# Designing a minibinder against a Pirellulaceae receiver domain

The target was the cyclic-phosphate processing Receiver domain-containing protein from Pirellulaceae.

Target sequence: MTSAPILLWLDDERDPQQERWQACFPIVNPAVVWVKTYDAFVEWVTDHGLPDAVGFDHDLGEAQSGFDAAKWLAGYCLAHRQPLPVWSIQSANPIGKANIIALLRSFEKATRTP

Starting minibinder: MPSSSSSSREEALAEALELIFDKFDQLQREFEGSGDLEAFLKALSKTEDELERALAEYIRARQ

Here is the predicted structure of the unmutated complex.
């Protein structure tokens, strides 16, 4: 029995059912879980464990951002001794995108075997 | 030879990681104030390297 990989899509506006955003997906043919807030993101991972992939927006229309979610996720992975899921950034905010990339790349490099 | 306490060193490194995470927010705020993309990217690259090294130390300390 084969189940689709899970994409946790963190975005307050970009509907993952629209084809234009599906081009941003970091994995093929996922089952998409759409969460619109930092708290919903944290709650989902806490309740279900790591998804197979994450799509990050930076600007969530609230005080916390996609960078805060990425920071929380990295901490979760450290605490549970699990690798980061596959990830991508669909944000148009170039500074926020660069911050998320730098954070997650650092984690991947630090957990990579020599 | 007896090992050092990894829990105490691990806690110190976890605190250092939080400070580095805060630097990313500081860089964004500095860019919002200055508009200087080159300065932002230079500082971001240094912060990324710092984080990678601190993470590697943290991971080793908890083994």
């Amino acid at each position: 029995m084969t189940s689709a990989p899970i994409l946790l899509w963190l975005d307050d506006e970009r509907d993952p059912q629209q084809e234009r955003w599906q081009a941003c997906f970091p994995i093929v043919n996922p089952a998409v879980v759409w969460v619109k807030t930092y708290d919903a993101f944290v709650e989902w991972v806490t309740d279900h464990g790591l998804p197979d992939a994450v799509g990050f927006d930076h600007d969530l229309g609230e005080a916390q951002s996609g960078f805060d979610a990425a920071k929380w996720l990295a901490g979760y992975c450290l605490a549970h001794r699990q690798p980061l899921p596959v990830w991508s950034i669909q944000s148009a905010n170039p500074i926020g995108k660069a911050n998320i990339i730098a954070l997650l790349r650092s984690f991947e490099k630090a957990t990579r075997t020599p | 030879m007896p090992s050092s306490s990894s829990s105490s060193r691990e806690e110190a490194l976890a605190e250092a990681l939080e400070l580095i995470f805060d630097k990313f927010d500081q860089l964004q705020r500095e860019f919002e104030g200055s508009g200087d993309l080159e300065a932002f990217l230079k500082a971001l690259s240094k912060t990324e390297d710092e984080l990678e090294r601190a993470l590697a130390e943290y991971i080793r300390a908890r083994q």

All structures and binding outcomes described here came from computational prediction, not from experiment.

## The face of the binder's first helix

Trial 1 made the swaps D22H and F24S in the starting design, which served as the reference until a variant surpassed it. The binder's D22 only grazed target K71, whereas F24 lay against target F67, N99 and A102 and formed a backbone hydrogen bond with N99. Taken together, the swaps appeared to disfavor predicted binding strongly. No reliable complex emerged, and the variant was dropped. Serine cannot fill the space of a phenyl ring, making F24S the likelier cause, although it was not tested alone.

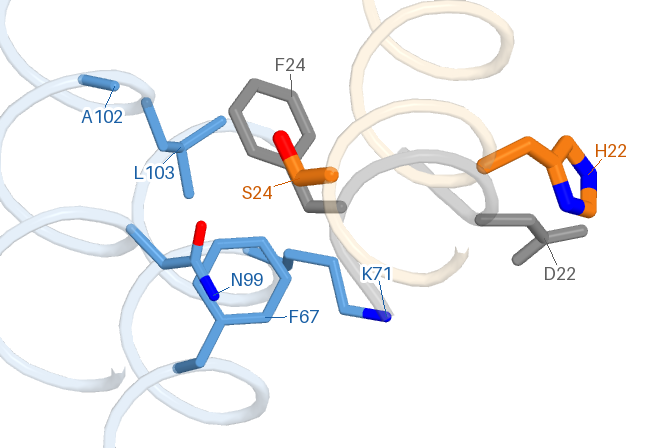
Swaps F24S and D22H near target F67, K71, N99, A102 and L103, with old side chains in gray, new ones in orange and target residues in blue. In every panel, a dashed line is a polar contact in that particular model; the text counts only contacts that most of the models share.

Trial 2 combined F21I with I59V. The binder's F21 rested on target K71 and L103, and I59, in the second helix, on target L78, A110 and T111. The variant was predicted to bind better and became the reference. I21 kept the old partners and added target F67 and F107, while V59 only brushed its neighbors. Elsewhere, binder F40 reached target A98, and binder E48 and E52 lost some contacts. A branched aliphatic side chain may have fitted the hydrophobic patch at position 21 better than a flat ring, but the two swaps were not separated.

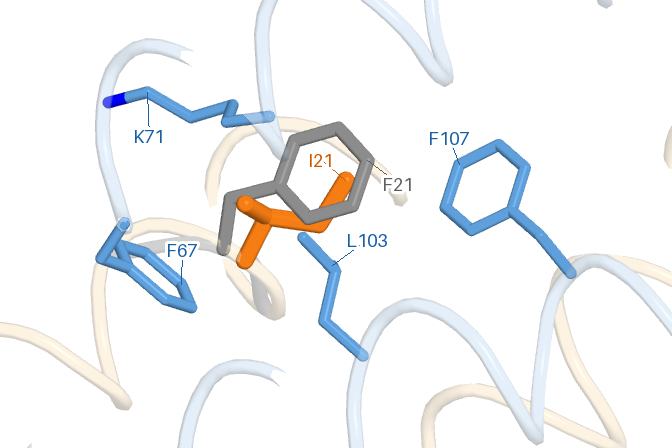
Swap F21I beside target F67, K71, L103 and F107.

Trial 3 introduced F31Y, G33R, F40Y and Y58F. The binder's F31 and F40 both touched target I95, with F40 also on A98. Binder Y58 leaned on target L78, and G33 had no lasting contact. The predicted outcome was an improvement, and all four swaps were carried forward. Y40 retained its packing and added hydrogen bonds to the backbone of target I95 and to N99. Y31 and F58 kept their predecessors' partners, R33 stayed clear of the target, and binder E52 gained a salt bridge with target K109. The new hydroxyl at position 40 offered a plausible explanation, since it could satisfy polar groups beside a hydrophobic contact, though its share was not isolated.

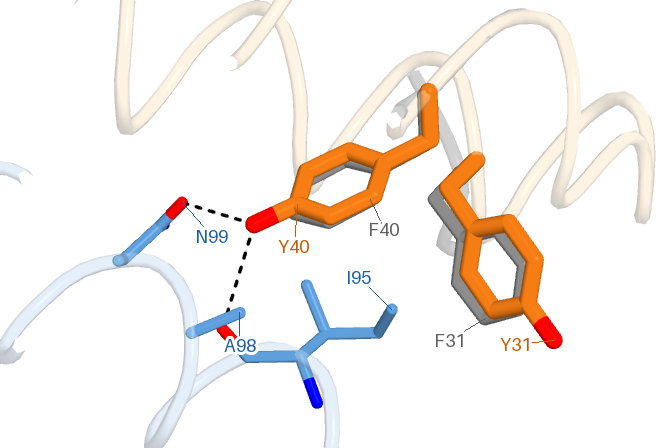
Swaps F40Y and F31Y near target I95, A98 and N99.

## The second helix and the edges of the interface

Trial 4 replaced two binder leucines through L51F and L55Y. L51 sat against target L103 and S106, and L55 against target S106, F107 and A110. For predicted binding, the pair was very harmful. The variant could not be placed on the target with confidence and was discarded. Both leucines lay directly on a target helix, where there was probably too little room for one or both aromatic rings.

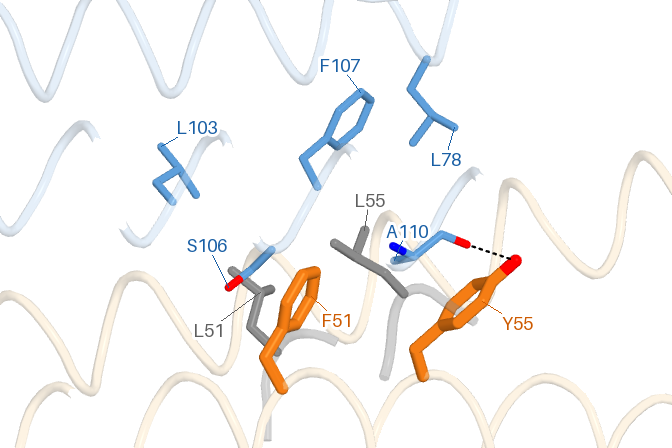
Swaps L55Y and L51F near target L78, L103, S106, F107 and A110.

Trial 5 paired Q28G with R62Q. The binder's Q28 touched target I95. R62 hydrogen-bonded to the backbone of target L78 and lay against L78 and R81, despite sharing the latter's positive charge. Following these swaps, predicted binding was reduced, and the reference stood. G28 hardly reached I95. Q62 kept the bond to L78 and added a backbone hydrogen bond with R81, but lost the packing, while binder D22 gained a salt bridge with target K71. Lost packing, or glycine's tendency to loosen a helix, may have outweighed the relief of charge repulsion.

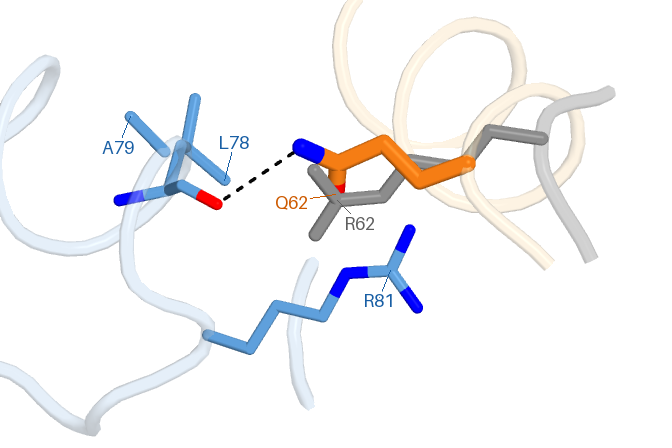
Swap R62Q beside target L78, A79 and R81.

Trial 6 tested A12E with E52V. The binder's A12 had no stable contact, while E52 touched target S106 and K109 and formed a salt bridge with the lysine. The variant's affinity was estimated to be close to that of the reference, which was retained. E12 remained off the interface, and V52 touched both S106 and K109 without the charge pairing. That salt bridge therefore seemed dispensable in this setting.

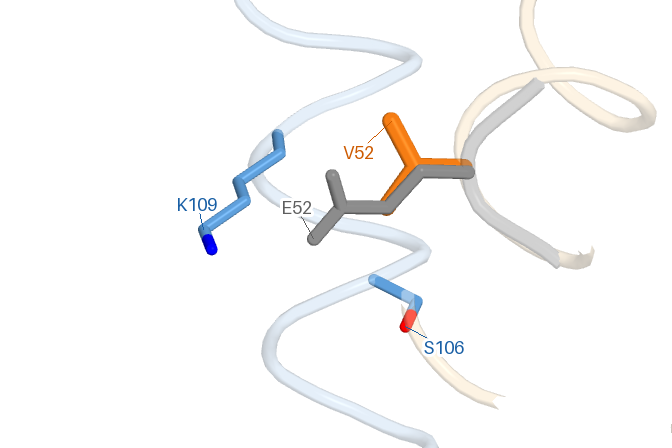
Swap E52V beside target S106 and K109.

## Side chains along the target helix from I95 to A110

Trial 7 made the swaps Q28N, L44N, L51V and V59I. In the reference, binder Q28 touched target I95, L44 covered target A98 and A102, L51 met target L103 and S106, and V59 skimmed target L78 and A110. As a group, the swaps appeared to disfavor predicted binding heavily. The variant yielded no dependable pose and was set aside. V59I merely restored the starting residue, so suspicion fell on the others, which shortened two contacting side chains and put a polar amide against the target's alanines.

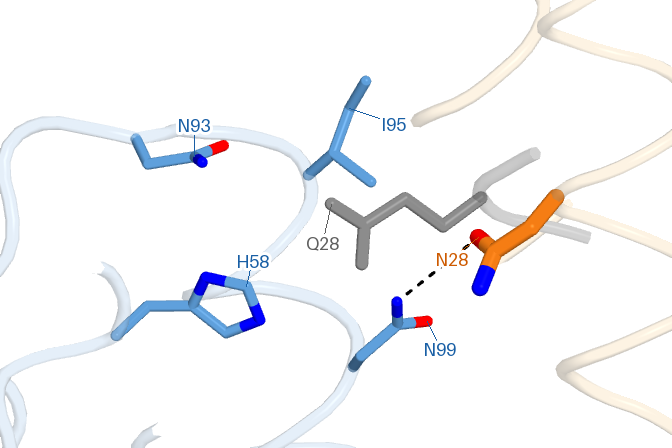
Swap Q28N near target H58, N93, I95 and N99.

Trial 8 combined I21G and L55I. The binder's I21 then contacted target K71, L103 and F107, and L55 contacted target S106, F107 and A110. This variant probably bound far worse, according to the prediction, and was not kept. G21 made only glancing contact with target F67 and K71, while I55 traded target S106 for L78. Binder L13 and E18 picked up contacts, but Y40 lost its hydrogen bond to the backbone of target I95, and D25 and L44 lost packing. Emptying the hydrophobic site at position 21 was the likelier cause, though L55I may have contributed.

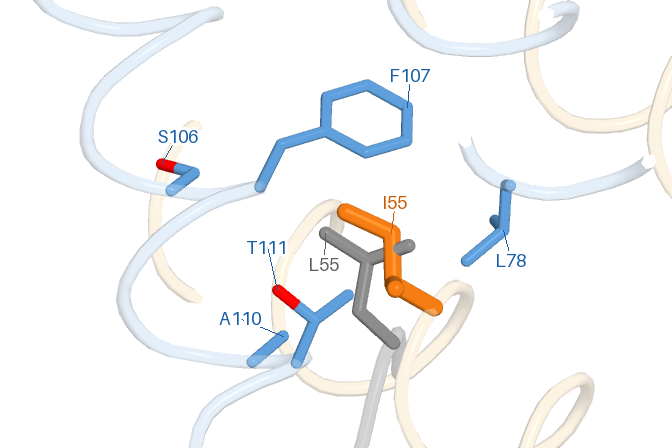
Swap L55I near target L78, S106, F107, A110 and T111.

Trial 9 introduced F24V and L44D. The binder's F24 spanned target F67, N99, A102 and L103, and L44 adjoined it on target A98 and A102. The computed outcome was a steep decline, with no credible binding arrangement, so the reference stayed. Valine offered much less surface than phenylalanine, and aspartate brought a charge to a nonpolar patch. Either could have undone the packing around target A102.

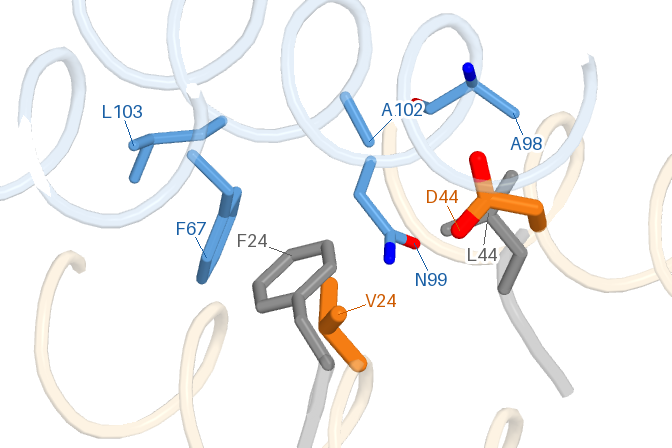
Swaps F24V and L44D near target F67, A98, N99, A102 and L103.

Trial 10 made two conservative swaps, Y31F and E48D. The binder's Y31 rested on target I95, and E48 on target A102. For modelled binding, the combination was severely harmful. It produced no trustworthy complex and was rejected. The reference's contacts did not readily explain so large an effect. Phenylalanine had occupied position 31 in earlier designs, which pointed tentatively to E48D, since aspartate has a shorter reach than glutamate and suits helices less well.

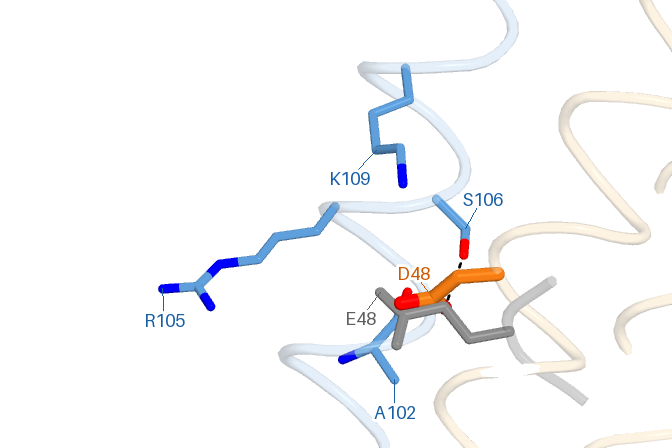
Swap E48D near target A102, R105, S106 and K109.

Trial 11 brought together F24M, E52V, L55V and R62Q. The binder's F24 occupied the site around target F67 and N99, E52 paired with target K109, L55 lay on target S106, F107 and A110, and R62 engaged target L78 and R81. Following these swaps, predicted binding was greatly reduced. No well-defined pose was found, and none of the swaps was kept. As E52V had been tolerated before, the loss of the ring at position 24 and the smaller side chain at 55 were reasonable suspects, although R62Q could not be excluded.

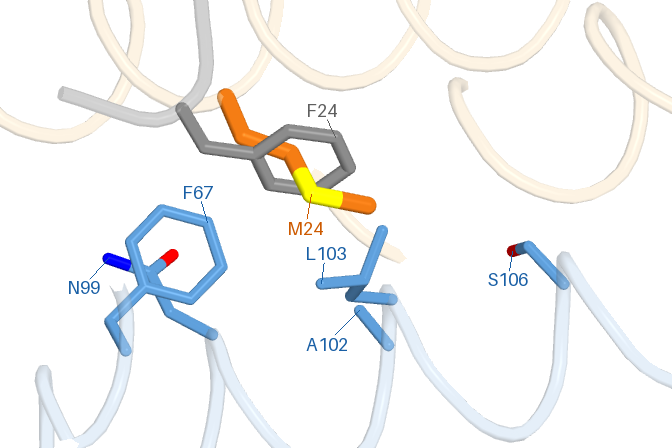
Swap F24M near target F67, N99, A102, L103 and S106.

## Charges around target K71 and K109

Trial 12 tested D25P with A61V. The binder's D25 touched target F67 and formed a salt bridge with K71, but also sat near the like-charged target D68. A61 made no sustained contact. The variant's affinity was estimated to be higher than that of the reference, and it became the new reference. P25 kept the contact with F67, binder E18 and D22 both formed salt bridges with K71, and V61 stayed off the target. Binder L44 lost touch with target A98. Proline usually disturbs a helix, but here it may have removed the repulsion from D68 while other acids took over K71. A contribution from A61V remained possible.

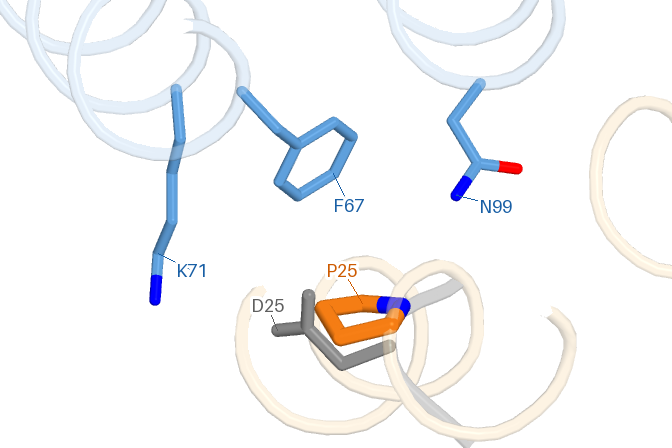
Swap D25P near target F67, K71 and N99.

Trial 13 made the swaps E18K, Y40H, L51N and F58M. The binder's E18 paired with target K71, Y40 packed and hydrogen-bonded around target I95, A98 and N99, L51 met target L103 and S106, and F58 met target L78. Taken together, they appeared to disfavor predicted binding sharply, and the variant was dropped without a convincing pose. It had set a positive charge by a lysine, removed the tyrosine hydroxyl and made a hydrophobic contact polar, any of which might have been costly.

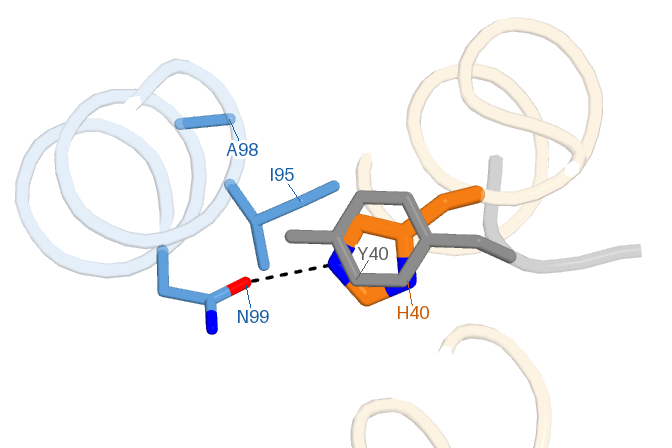
Swap Y40H beside target I95, A98 and N99.

Trial 14 combined E15R with E52V. The binder's E15 had no persistent contact, while E52 touched target S106 and formed a salt bridge with K109. The variant was predicted to bind much worse and was not adopted. V52 touched S106 and K109, as in trial 6, and R15 made no steady contact. However, binder E18 lost its salt bridge, I21 left target F67 and K71, and I20 moved onto target K71, L103 and F107. This suggested that the first helix had shifted. E15R might have caused that indirectly, but the reference had changed since trial 6, so E52V was not cleared.

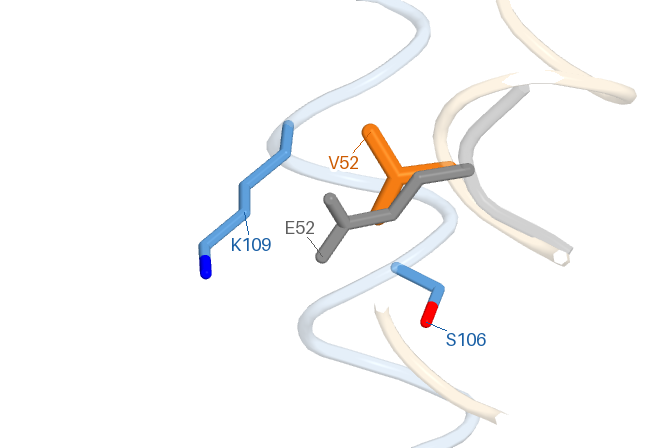
Swap E52V shown with target S106 and K109.

## The ends and center of the binding surface

Trial 15 introduced Q28L, L44E, F58H and R62Y. The binder's Q28 touched target I95, L44 touched target A102, and F58 touched target L78. R62 hydrogen-bonded to the backbone of L78 and lay against target R81. The predicted outcome was a large decline, leaving the reference in place. The binder's L28 and H58 kept their predecessors' partners, but E44 scarcely met A102, and Y62 lost the hydrogen bond and only grazed R81. Binder Y40 also lost its backbone bond to I95 and its contact with A98. A charge at position 44 may have unsettled this region while the opposite end weakened too.

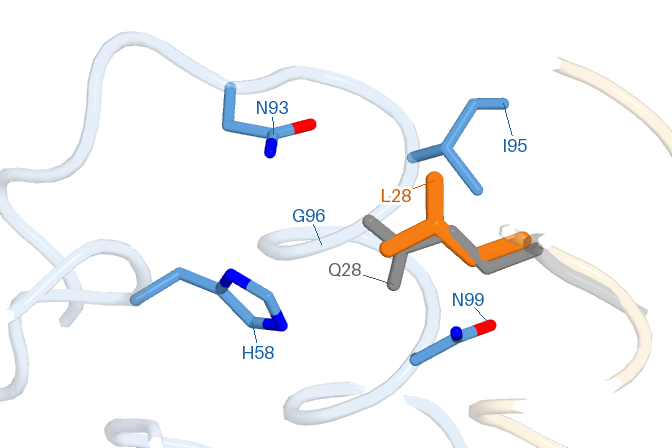
Swap Q28L near target H58, N93, I95, G96 and N99.

Trial 16 paired F24S with L51H. The binder's F24 lay against target F67, N99 and A102, and L51 against target L103 and S106. For predicted binding, these swaps were highly harmful. The complex could not be modelled reliably, and the variant was discarded. Both swaps put polar groups in place of central hydrophobic side chains, probably weakening the core of the interface.

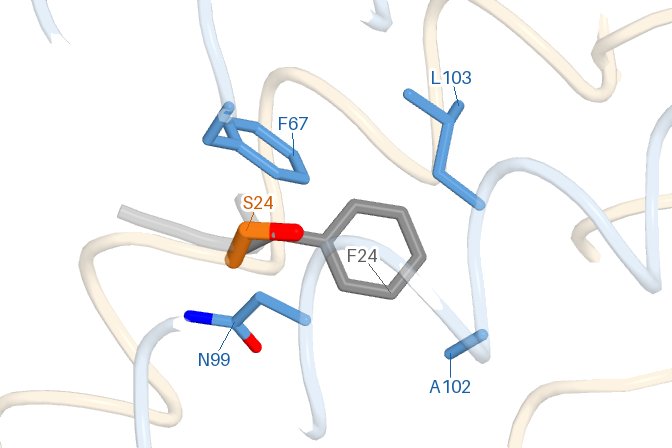
Swap F24S near target F67, N99, A102 and L103.

## What the target wants from a binder

The best design was the variant from trial 12, carrying F21I, D25P, F31Y, G33R, F40Y, Y58F, I59V and A61V. It was predicted to bind far better than the starting design, with a confidently modelled interface.

Final minibinder: MPSSSSSSREEALAEALELIIDKFPQLQREYERSGDLEAYLKALSKTEDELERALAEFVRVRQ

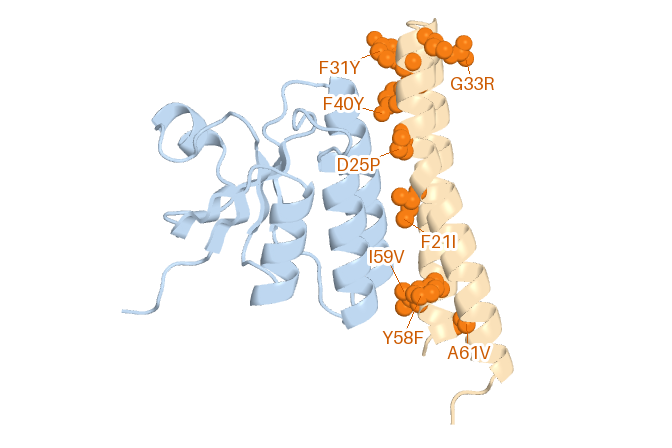
The final complex, with the target in pale blue, the binder in pale orange and side chains that differ from the start as orange spheres.

The predictions favored a closely fitted hydrophobic core. Binder I21 covered target F67, K71, L103 and F107, F24 filled the site between target F67, N99 and A102, and leucines at 44, 51 and 55 followed the target helix from A102 to A110. Every variant that altered F24 or one of these leucines fared far worse, although always with other swaps present.

Around that core, the predictions favored a tyrosine at binder position 40 to hydrogen-bond with target N99 and the I95 backbone, with Q28 and Y31 covering I95. At the other end, they favored binder F58 on target L78 and R62 reaching its backbone. Acids at binder positions 18 and 22 complemented target K71, and an uncharged proline at 25 suited the surface near target F67 and D68. Glutamates at 48 and 52 paired with target R105 and K109, though the evidence for needing E52 was mixed.

The features to avoid, as far as these combined swaps could show, were glycine at binder positions 21 and 28, a smaller or more flexible side chain at 24, polar or charged groups at 44 and 51, aromatic bulk at 51 and 55, and a shortened acid at 48.